# Designing a nanobody against a YlxR family protein

An arginine flanked by acidic residues was the landmark of the site, on a YlxR family protein from a Clostridiaceae bacterium. All structures and binding effects here, however plausible, were computed and never measured.

Target: MCVACKTRKDKSELLRVVLMPDGRTEIDPSGKMPGRGAYVCKDDKCIAQALKANQLQRGLKTQVDADTMDRLKSIEITEEQR

Starting nanobody: QVQLQESGGGLVQAGGSLRLSCAASGTTLSSNRTGWYRQAPGKEREFVATIIPDGTIYYADSVKGRFTISRDNAKNTVYLQMNSLKPEDTAVYYCAVAVYERGPKYKLTLYWGQGTQVTVSS

Predicted starting complex, target first:
């Protein structure tokens, strides 16, 4: 479920931010990395809303690293498979 | 263009060992989060291990203590040493790298190799 628009979507339409076991936050395009995840649509409006309203921080129950926040402000996600 | 080539898979008896290699071109593995995933027939691809640029390593609980990820920066290669193999480790193993590319927006691209088959017989 997207933390911003509260819509349930396929995992391929969602960006995952993960709280790793050691307390770091990472952007996880695989969706499979270990840790607590928060999800937001791969859409500029949802990402901007989530950043403005601290919705990722609430979903993760922790602060999001400044570097991760900066990347999210203008992120574009793609996946290349063979 | 980023290319990943896995090698080292094969058939091994339970309790045995294999070492997988993933050689990369078109990107520097030491600067990017690199990892191993696996997919058994009829199952979703699952996380196995990852190493991030500063050398910090994460493992799936199912492989902790048996598998070791490592990176050789000079060879631009990541390895997965698999010991005490079990039949449930049977899968196609994929190398993956998450690459940040600069531009007007940060572009994060997840690249996958073609996979290498690991078969563990009882």
């Amino acid at each position: 479920m997207c933390v911003a628009c509260k819509t349930r979507k396929d995992k391929s339409e969602l960006l995952r931010v993960v709280l790793m076991p050691d307390g770091r936050t990472e952007i996880d395009p695989s969706g499979k990395m270990p840790g607590r995840g928060a999800y937001v649509c791969k859409d500029d409006k949802c990402i901007a809303q989530a950043l403005k309203a601290n919705q990722l921080q609430r979903g993760l129950k922790t602060q999001v690293d400044a570097d991760t926040m900066d990347r999210l402000k203008s992120i574009e996600i793609t996946e290349e498979q063979r | 263009q980023v290319q990943l080539q896995e090698s080292g898979g094969g058939l091994v008896q339970a309790g045995g060992s294999l070492r997988l290699s993933c050689a990369a071109s078109g990107t520097t593995l030491s600067s990017n989060r690199t990892g191993w995933y696996r997919q058994a027939p009829g199952k979703e691809r699952e996380f196995v291990a990852t190493i991030i640029p500063d050398g910090t390593i994460y493992y799936a609980d199912s492989v902790k203590g048996r598998f070791t990820i490592s990176r050789d920066n000079a060879k631009n290669t990541v390895y997965l040493q698999m010991n005490s193999l079990k039949p449930e480790d049977t899968a196609v193993y994929y190398c993956a790298v998450a690459v940040y590319e600069r531009g007007p927006k940060y572009k994060l691209t997840l690249y996958w190799g073609q996979g290498t088959q690991v078969t563990v017989s009882s």

Residues were numbered sequentially along each chain, without an antibody scheme. Every substitution was made in the binder, on the best design so far, called the incumbent.

1. When Leu108Tyr was introduced, we saw far looser predicted binding. In CDR3, the leucine had rested against target Ile27, Pro29 and Ile77, while its backbone paired with target Glu76 and Thr78. The variant could not be placed reliably, perhaps because this nonpolar spot was too cramped for a tyrosine.

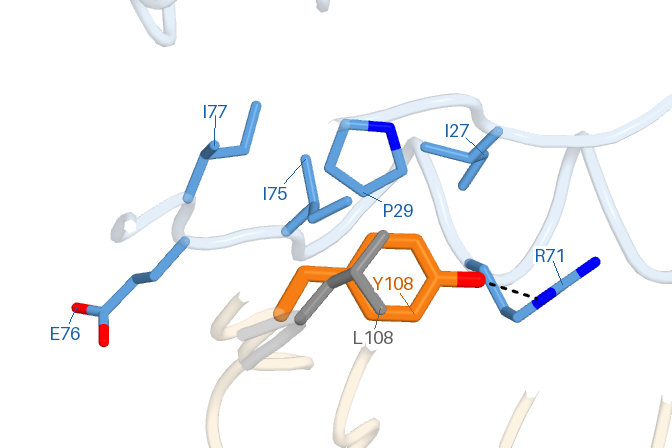
Leu108Tyr near target Ile27, Pro29 and Ile77, with the old side chain gray, the new one orange and target residues blue. The close-ups each come from a single predicted structure, whose polar contacts are dashed; the text counts only contacts that most of the models share.

2. Ala98Leu+Thr109Ser+Leu110Arg, all in CDR3, hurt predicted binding badly. Ala98 had grazed target Pro29, Thr109 had touched target Glu80, and Leu110 had lain against target Pro29, Ser30 and Glu79. No dependable complex emerged. Putting a charge against the proline was a plausible cause, but the substitutions were not separated.

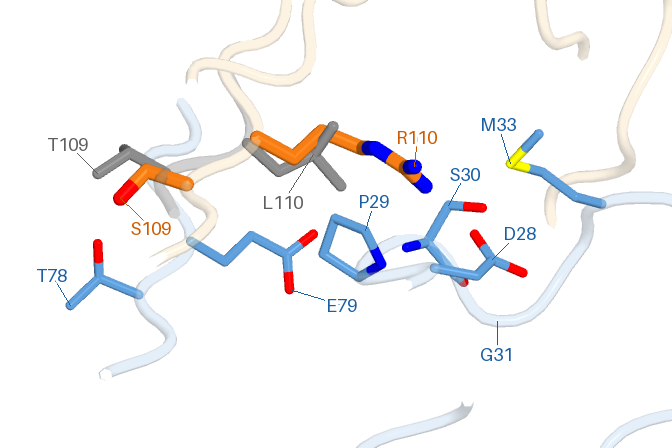
Leu110Arg and Thr109Ser, overlaid on the earlier pose, near target Pro29, Ser30 and Thr78.

3. In this model, Thr109Asn appeared to leave the binder far worse at binding. The threonine's contact with target Glu80 hardly explained why the pose became uncertain. Asparagine favors extended backbones less than threonine does, so it may have unsettled the neighboring backbone pairing. The starting design remained the incumbent.

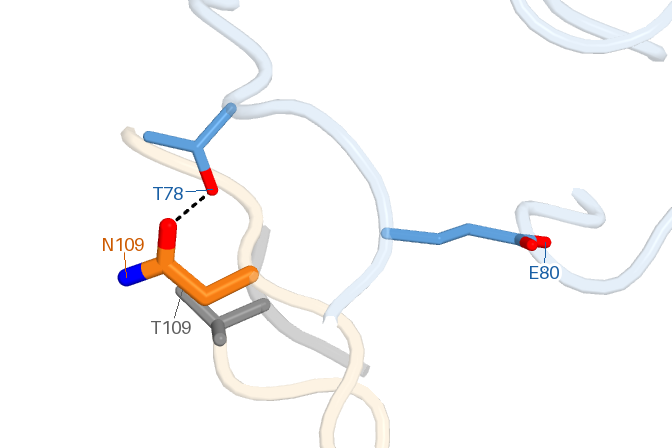
Thr109Asn beside target Thr78 and Glu80.

4. With Ile52Arg, predicted binding came out stronger than for the incumbent. In CDR2, the isoleucine had simply leaned on target Arg24. The arginine kept that contact and added salt bridges to target Asp22 and Glu26, which apparently outweighed the nearby like charge and the loss of binder Tyr58's hydrogen bond to Asp22. This design became the incumbent.

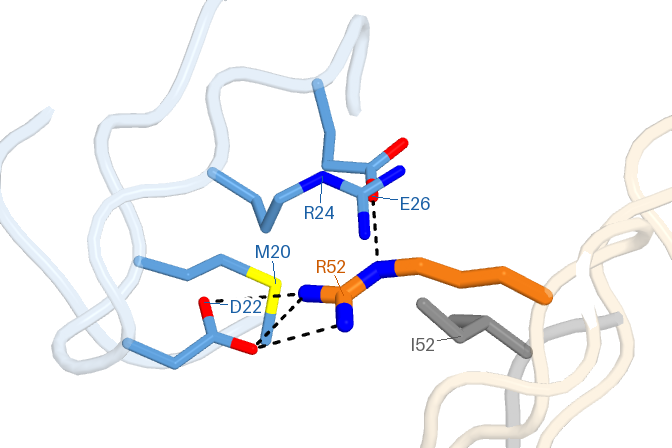
Ile52Arg among target Asp22, Arg24 and Glu26.

5. Introducing Tyr58Asn lowered predicted binding, and the tyrosine stayed. Its ring, in CDR2, had covered target Met20, Pro21, Asp22 and Pro34. Asparagine hydrogen-bonded to Asp22 but packed only against Met20, suggesting that broad coverage was worth more here than a polar bond.

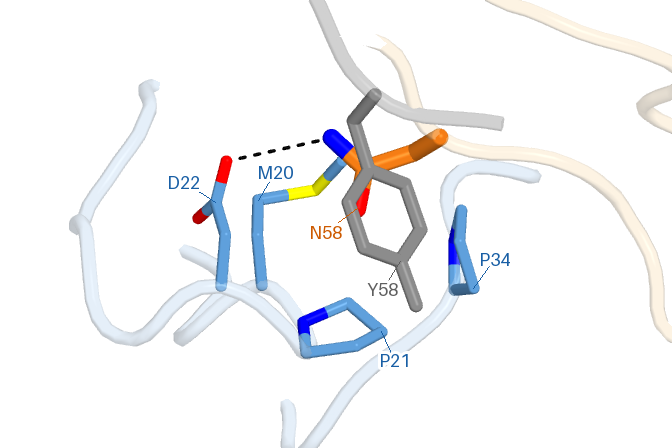
Tyr58Asn with target Met20, Pro21, Asp22 and Pro34.

6. Following Tyr106Trp, the modelled complex was more stable. This CDR3 residue still touched target Arg71 and kept its backbone hydrogen bonds to target Ser74 and Glu76. The larger ring also reached target Ile75, a contact that binder Leu108 gave up, and probably covered the helix surface better. The tryptophan was carried forward.

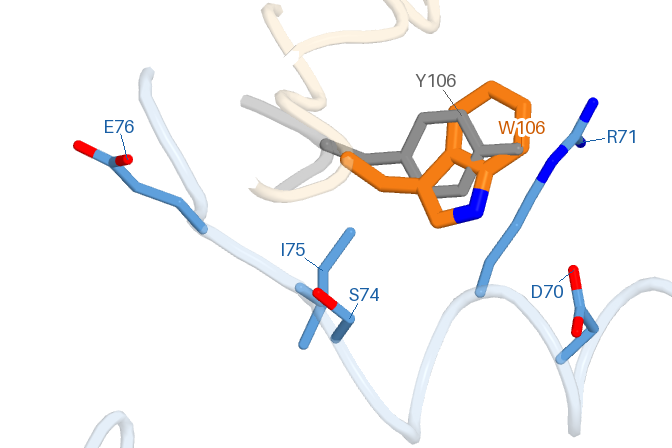
Tyr106Trp with target Arg71, Ser74, Ile75 and Glu76.

7. When Asp54Gly was introduced, predicted binding held steady. The CDR2 aspartate had formed a salt bridge with target Arg24, whereas glycine made no lasting contact. The bridge therefore seemed dispensable, although without a gain the incumbent kept Asp54.

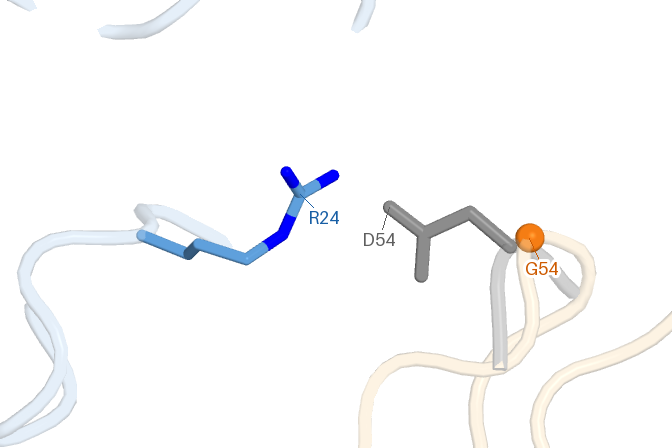
Asp54Gly beside target Arg24.

8. Ile57Val made no real difference to predicted binding and was not adopted. Both residues only brushed target Asp22, so trimming a methyl group from this CDR2 position probably removed little from the interface.

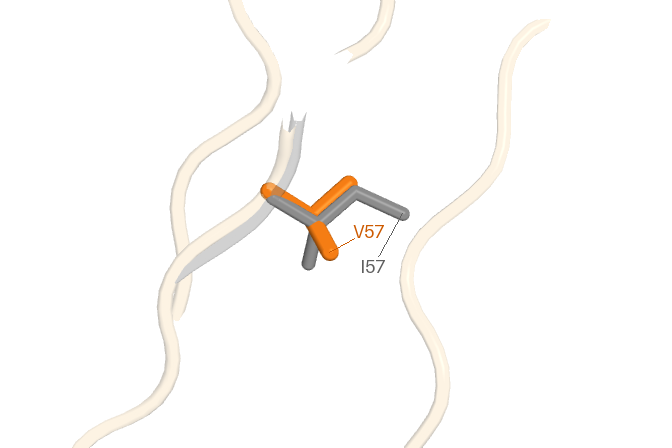
Ile57Val, with no target residue near enough to draw.

9. In this model, Lys105Arg+Thr109Ser+Tyr111His appeared to leave the binder better at binding. Arg105 kept the lysine's salt bridge to target Asp44, hydrogen-bonded to the backbone of target Ile75, and lay against Ile75 and Glu76 instead of Ser74. Ser109 and His111 lost their predecessors' contacts with target Thr78 and Glu80, and binder Leu108 lost its hold on target Glu76 and Ile77. Arginine's greater capacity for hydrogen bonding was a plausible but unisolated source of the gain. All three CDR3 substitutions entered the incumbent.

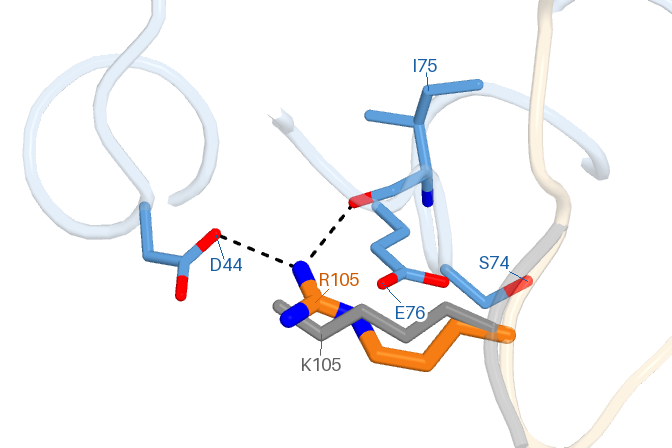
Lys105Arg with target Asp44, Ser74, Ile75 and Glu76.

10. With Arg33Asn, predicted binding came out weaker than for the incumbent. The CDR1 arginine had formed a salt bridge with target Glu26, hydrogen-bonded to the backbone of target Ile27 and touched target Met33. Asparagine managed only a hydrogen bond to Glu26, and binder Arg52 lost its bridge to target Asp22. Length and charge both seemed useful, and Arg33 stayed.

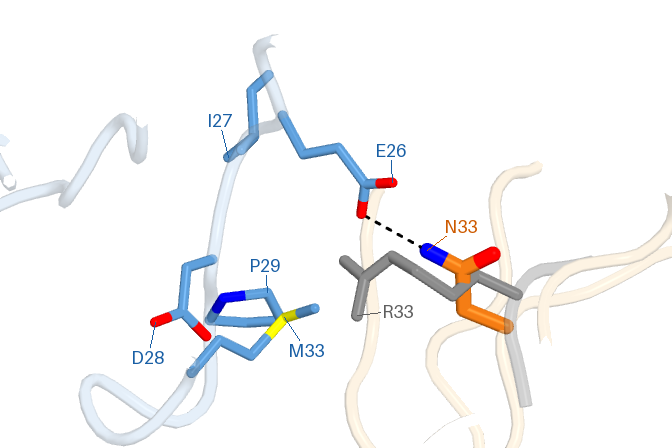
Arg33Asn near target Glu26, Ile27 and Met33.

11. Introducing Tyr58Ile+Tyr100Ile+Leu108Trp lowered predicted binding sharply and left the pose unresolved. Tyr58 had covered the patch around target Pro21, Tyr100 in CDR3 had touched target Ile27 and Arg71, and Leu108 had met target Ile27 and Pro29. The bulky ring at 108 recalled design 1, but either lost tyrosine could also have contributed.

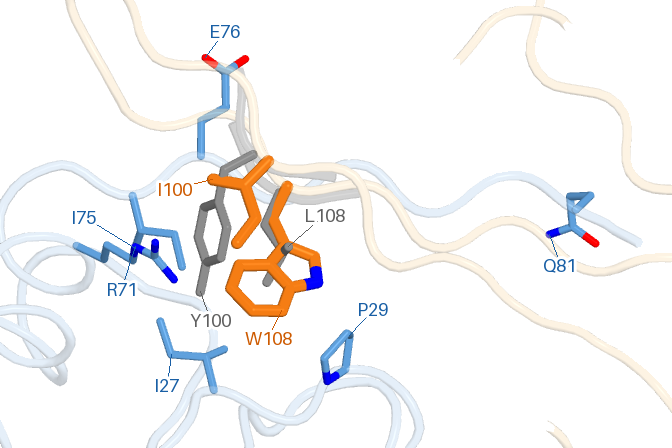
Leu108Trp and Tyr100Ile near target Ile27, Pro29 and Arg71.

12. Following Tyr100Asp, the modelled complex was far less stable, and the tyrosine stayed. Aspartate formed a salt bridge with target Arg71 but gave up the ring's packing against that residue and target Ile27. Binder Trp106 also lost a hydrogen bond to target Asp70. The charge pair apparently could not replace nonpolar coverage.

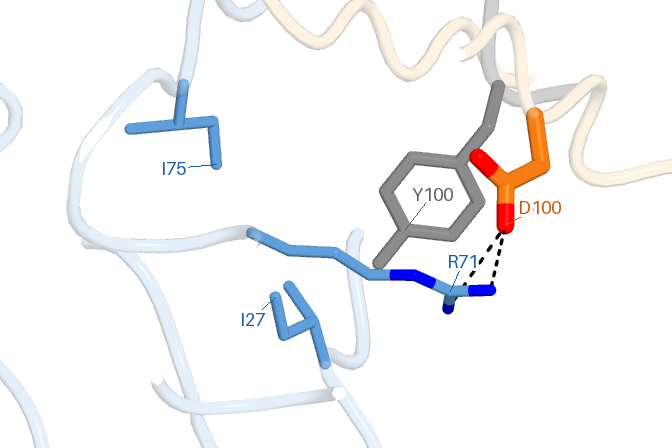
Tyr100Asp with target Ile27, Arg71 and Ile75.

13. When Ala98Val was introduced, we saw essentially unchanged predicted binding. Valine pressed against target Pro29, which alanine had only grazed, and binder Trp112 gained contact with target Ser30. There was evidently room for a small branched side chain but little reward, so the incumbent stood.

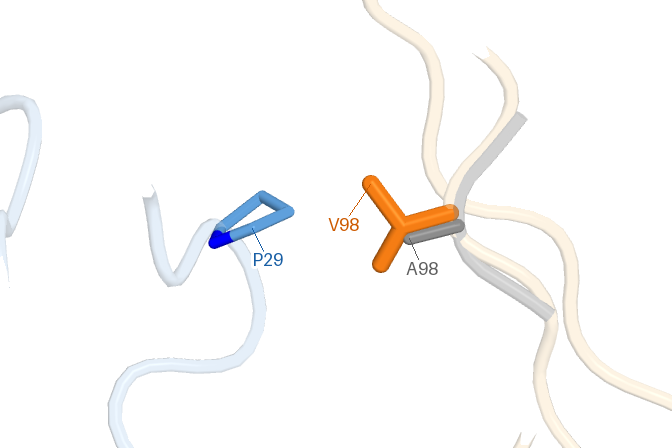
Ala98Val beside target Pro29.

14. Asp54Gly+Lys107Asp+Leu110Arg greatly hurt predicted binding, and no trustworthy pose was found. Losing the bridge from Asp54 to target Arg24 had been harmless alone, which pointed toward CDR3. There, the charge reversal at 107 put an acid near target Glu76, which the lysine had skimmed, while arginine replaced the leucine against target Pro29 and Ser30, as in design 2. Either could have been responsible.

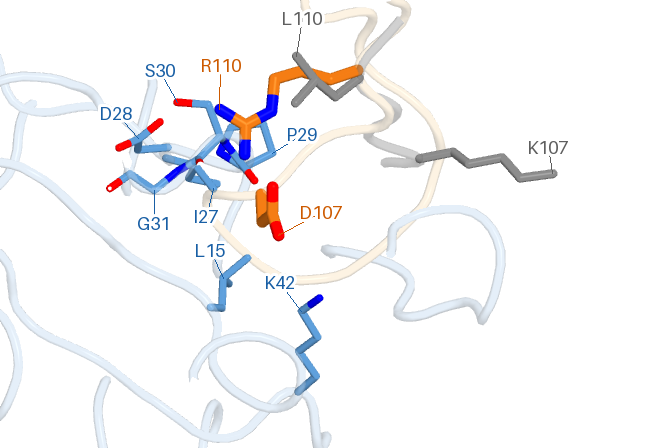
Leu110Arg and Lys107Asp, overlaid on the earlier pose, with target residues including Pro29, Ser30 and Lys42.

15. In this model, Arg52Leu+Tyr100Arg+Arg105Leu appeared to leave the binder far worse at binding. The leucines could not replace the salt bridges from Arg52 to target Asp22 and Glu26, or from Arg105 to target Asp44. Arg100 brought a like charge to where the ring had met target Arg71. With no reliable complex, the blame could not be divided.

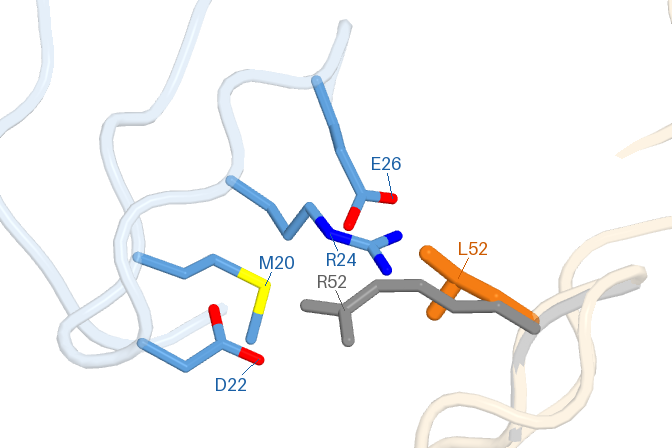
Arg52Leu, overlaid on the earlier pose, near target Asp22, Arg24 and Glu26.

16. With Ala98Thr+Val99Ile+Tyr100Phe, predicted binding came out stronger than for the incumbent. Thr98 rested on target Pro29, while position 99 made no lasting target contact before or after. Phe100 kept target Ile27 and Arg71 and added Ile75. Binder Leu108 regained its backbone bond to target Glu76 but left Ile27. Shedding the hydroxyl may have suited the nonpolar surroundings, although no substitution was tested alone. All three CDR3 changes were kept.

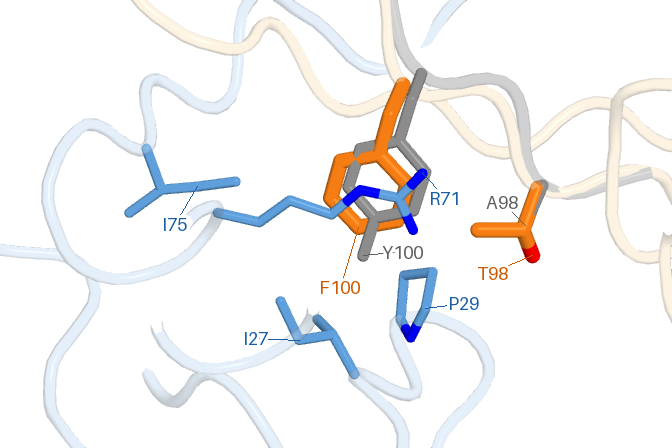
Tyr100Phe and Ala98Thr with target Ile27, Pro29, Arg71 and Ile75.

Design 16 was the best overall, with far better predicted binding than the start and a confidently modelled interface. It carried Ile52Arg+Ala98Thr+Val99Ile+Tyr100Phe+Lys105Arg+Tyr106Trp+Thr109Ser+Tyr111His.

Final nanobody: QVQLQESGGGLVQAGGSLRLSCAASGTTLSSNRTGWYRQAPGKEREFVATIRPDGTIYYADSVKGRFTISRDNAKNTVYLQMNSLKPEDTAVYYCAVTIFERGPRWKLSLHWGQGTQVTVSS

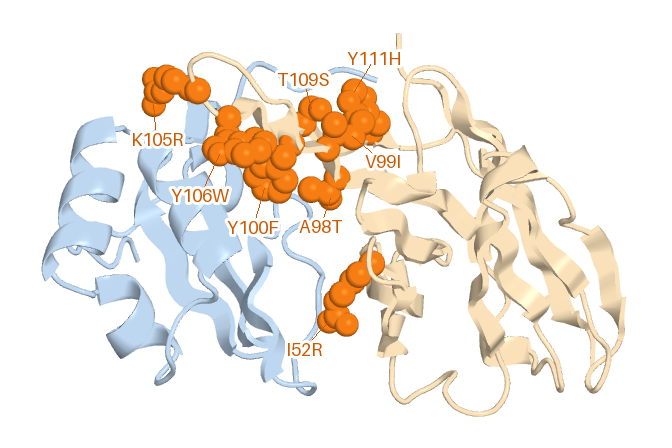
The final complex, with the target pale blue, the binder pale orange and the side chains that differ from the start as orange spheres.

The predictions favored long, positive side chains facing the target's acids: binder Arg33 and Arg52 at target Glu26 and Asp22, and probably Arg105 at target Asp44. They favored aromatic rings at binder 58, over target Met20, Pro21 and Pro34, and at 100 and 106, around target Arg71 and Ile75. The best design also kept leucines at 108 and 110 against target Pro29, along with backbone pairing from CDR3 to target Ser74 and Glu76. Binder 54, 57 and 98 tolerated modest changes.

The predictions argued against trading the rings at 58 or 100 for small polar residues, even for a new hydrogen bond or salt bridge. They also disfavored asparagine at 33 or 109, a bulky ring at 108 and, on evidence from combined substitutions only, arginine at 110.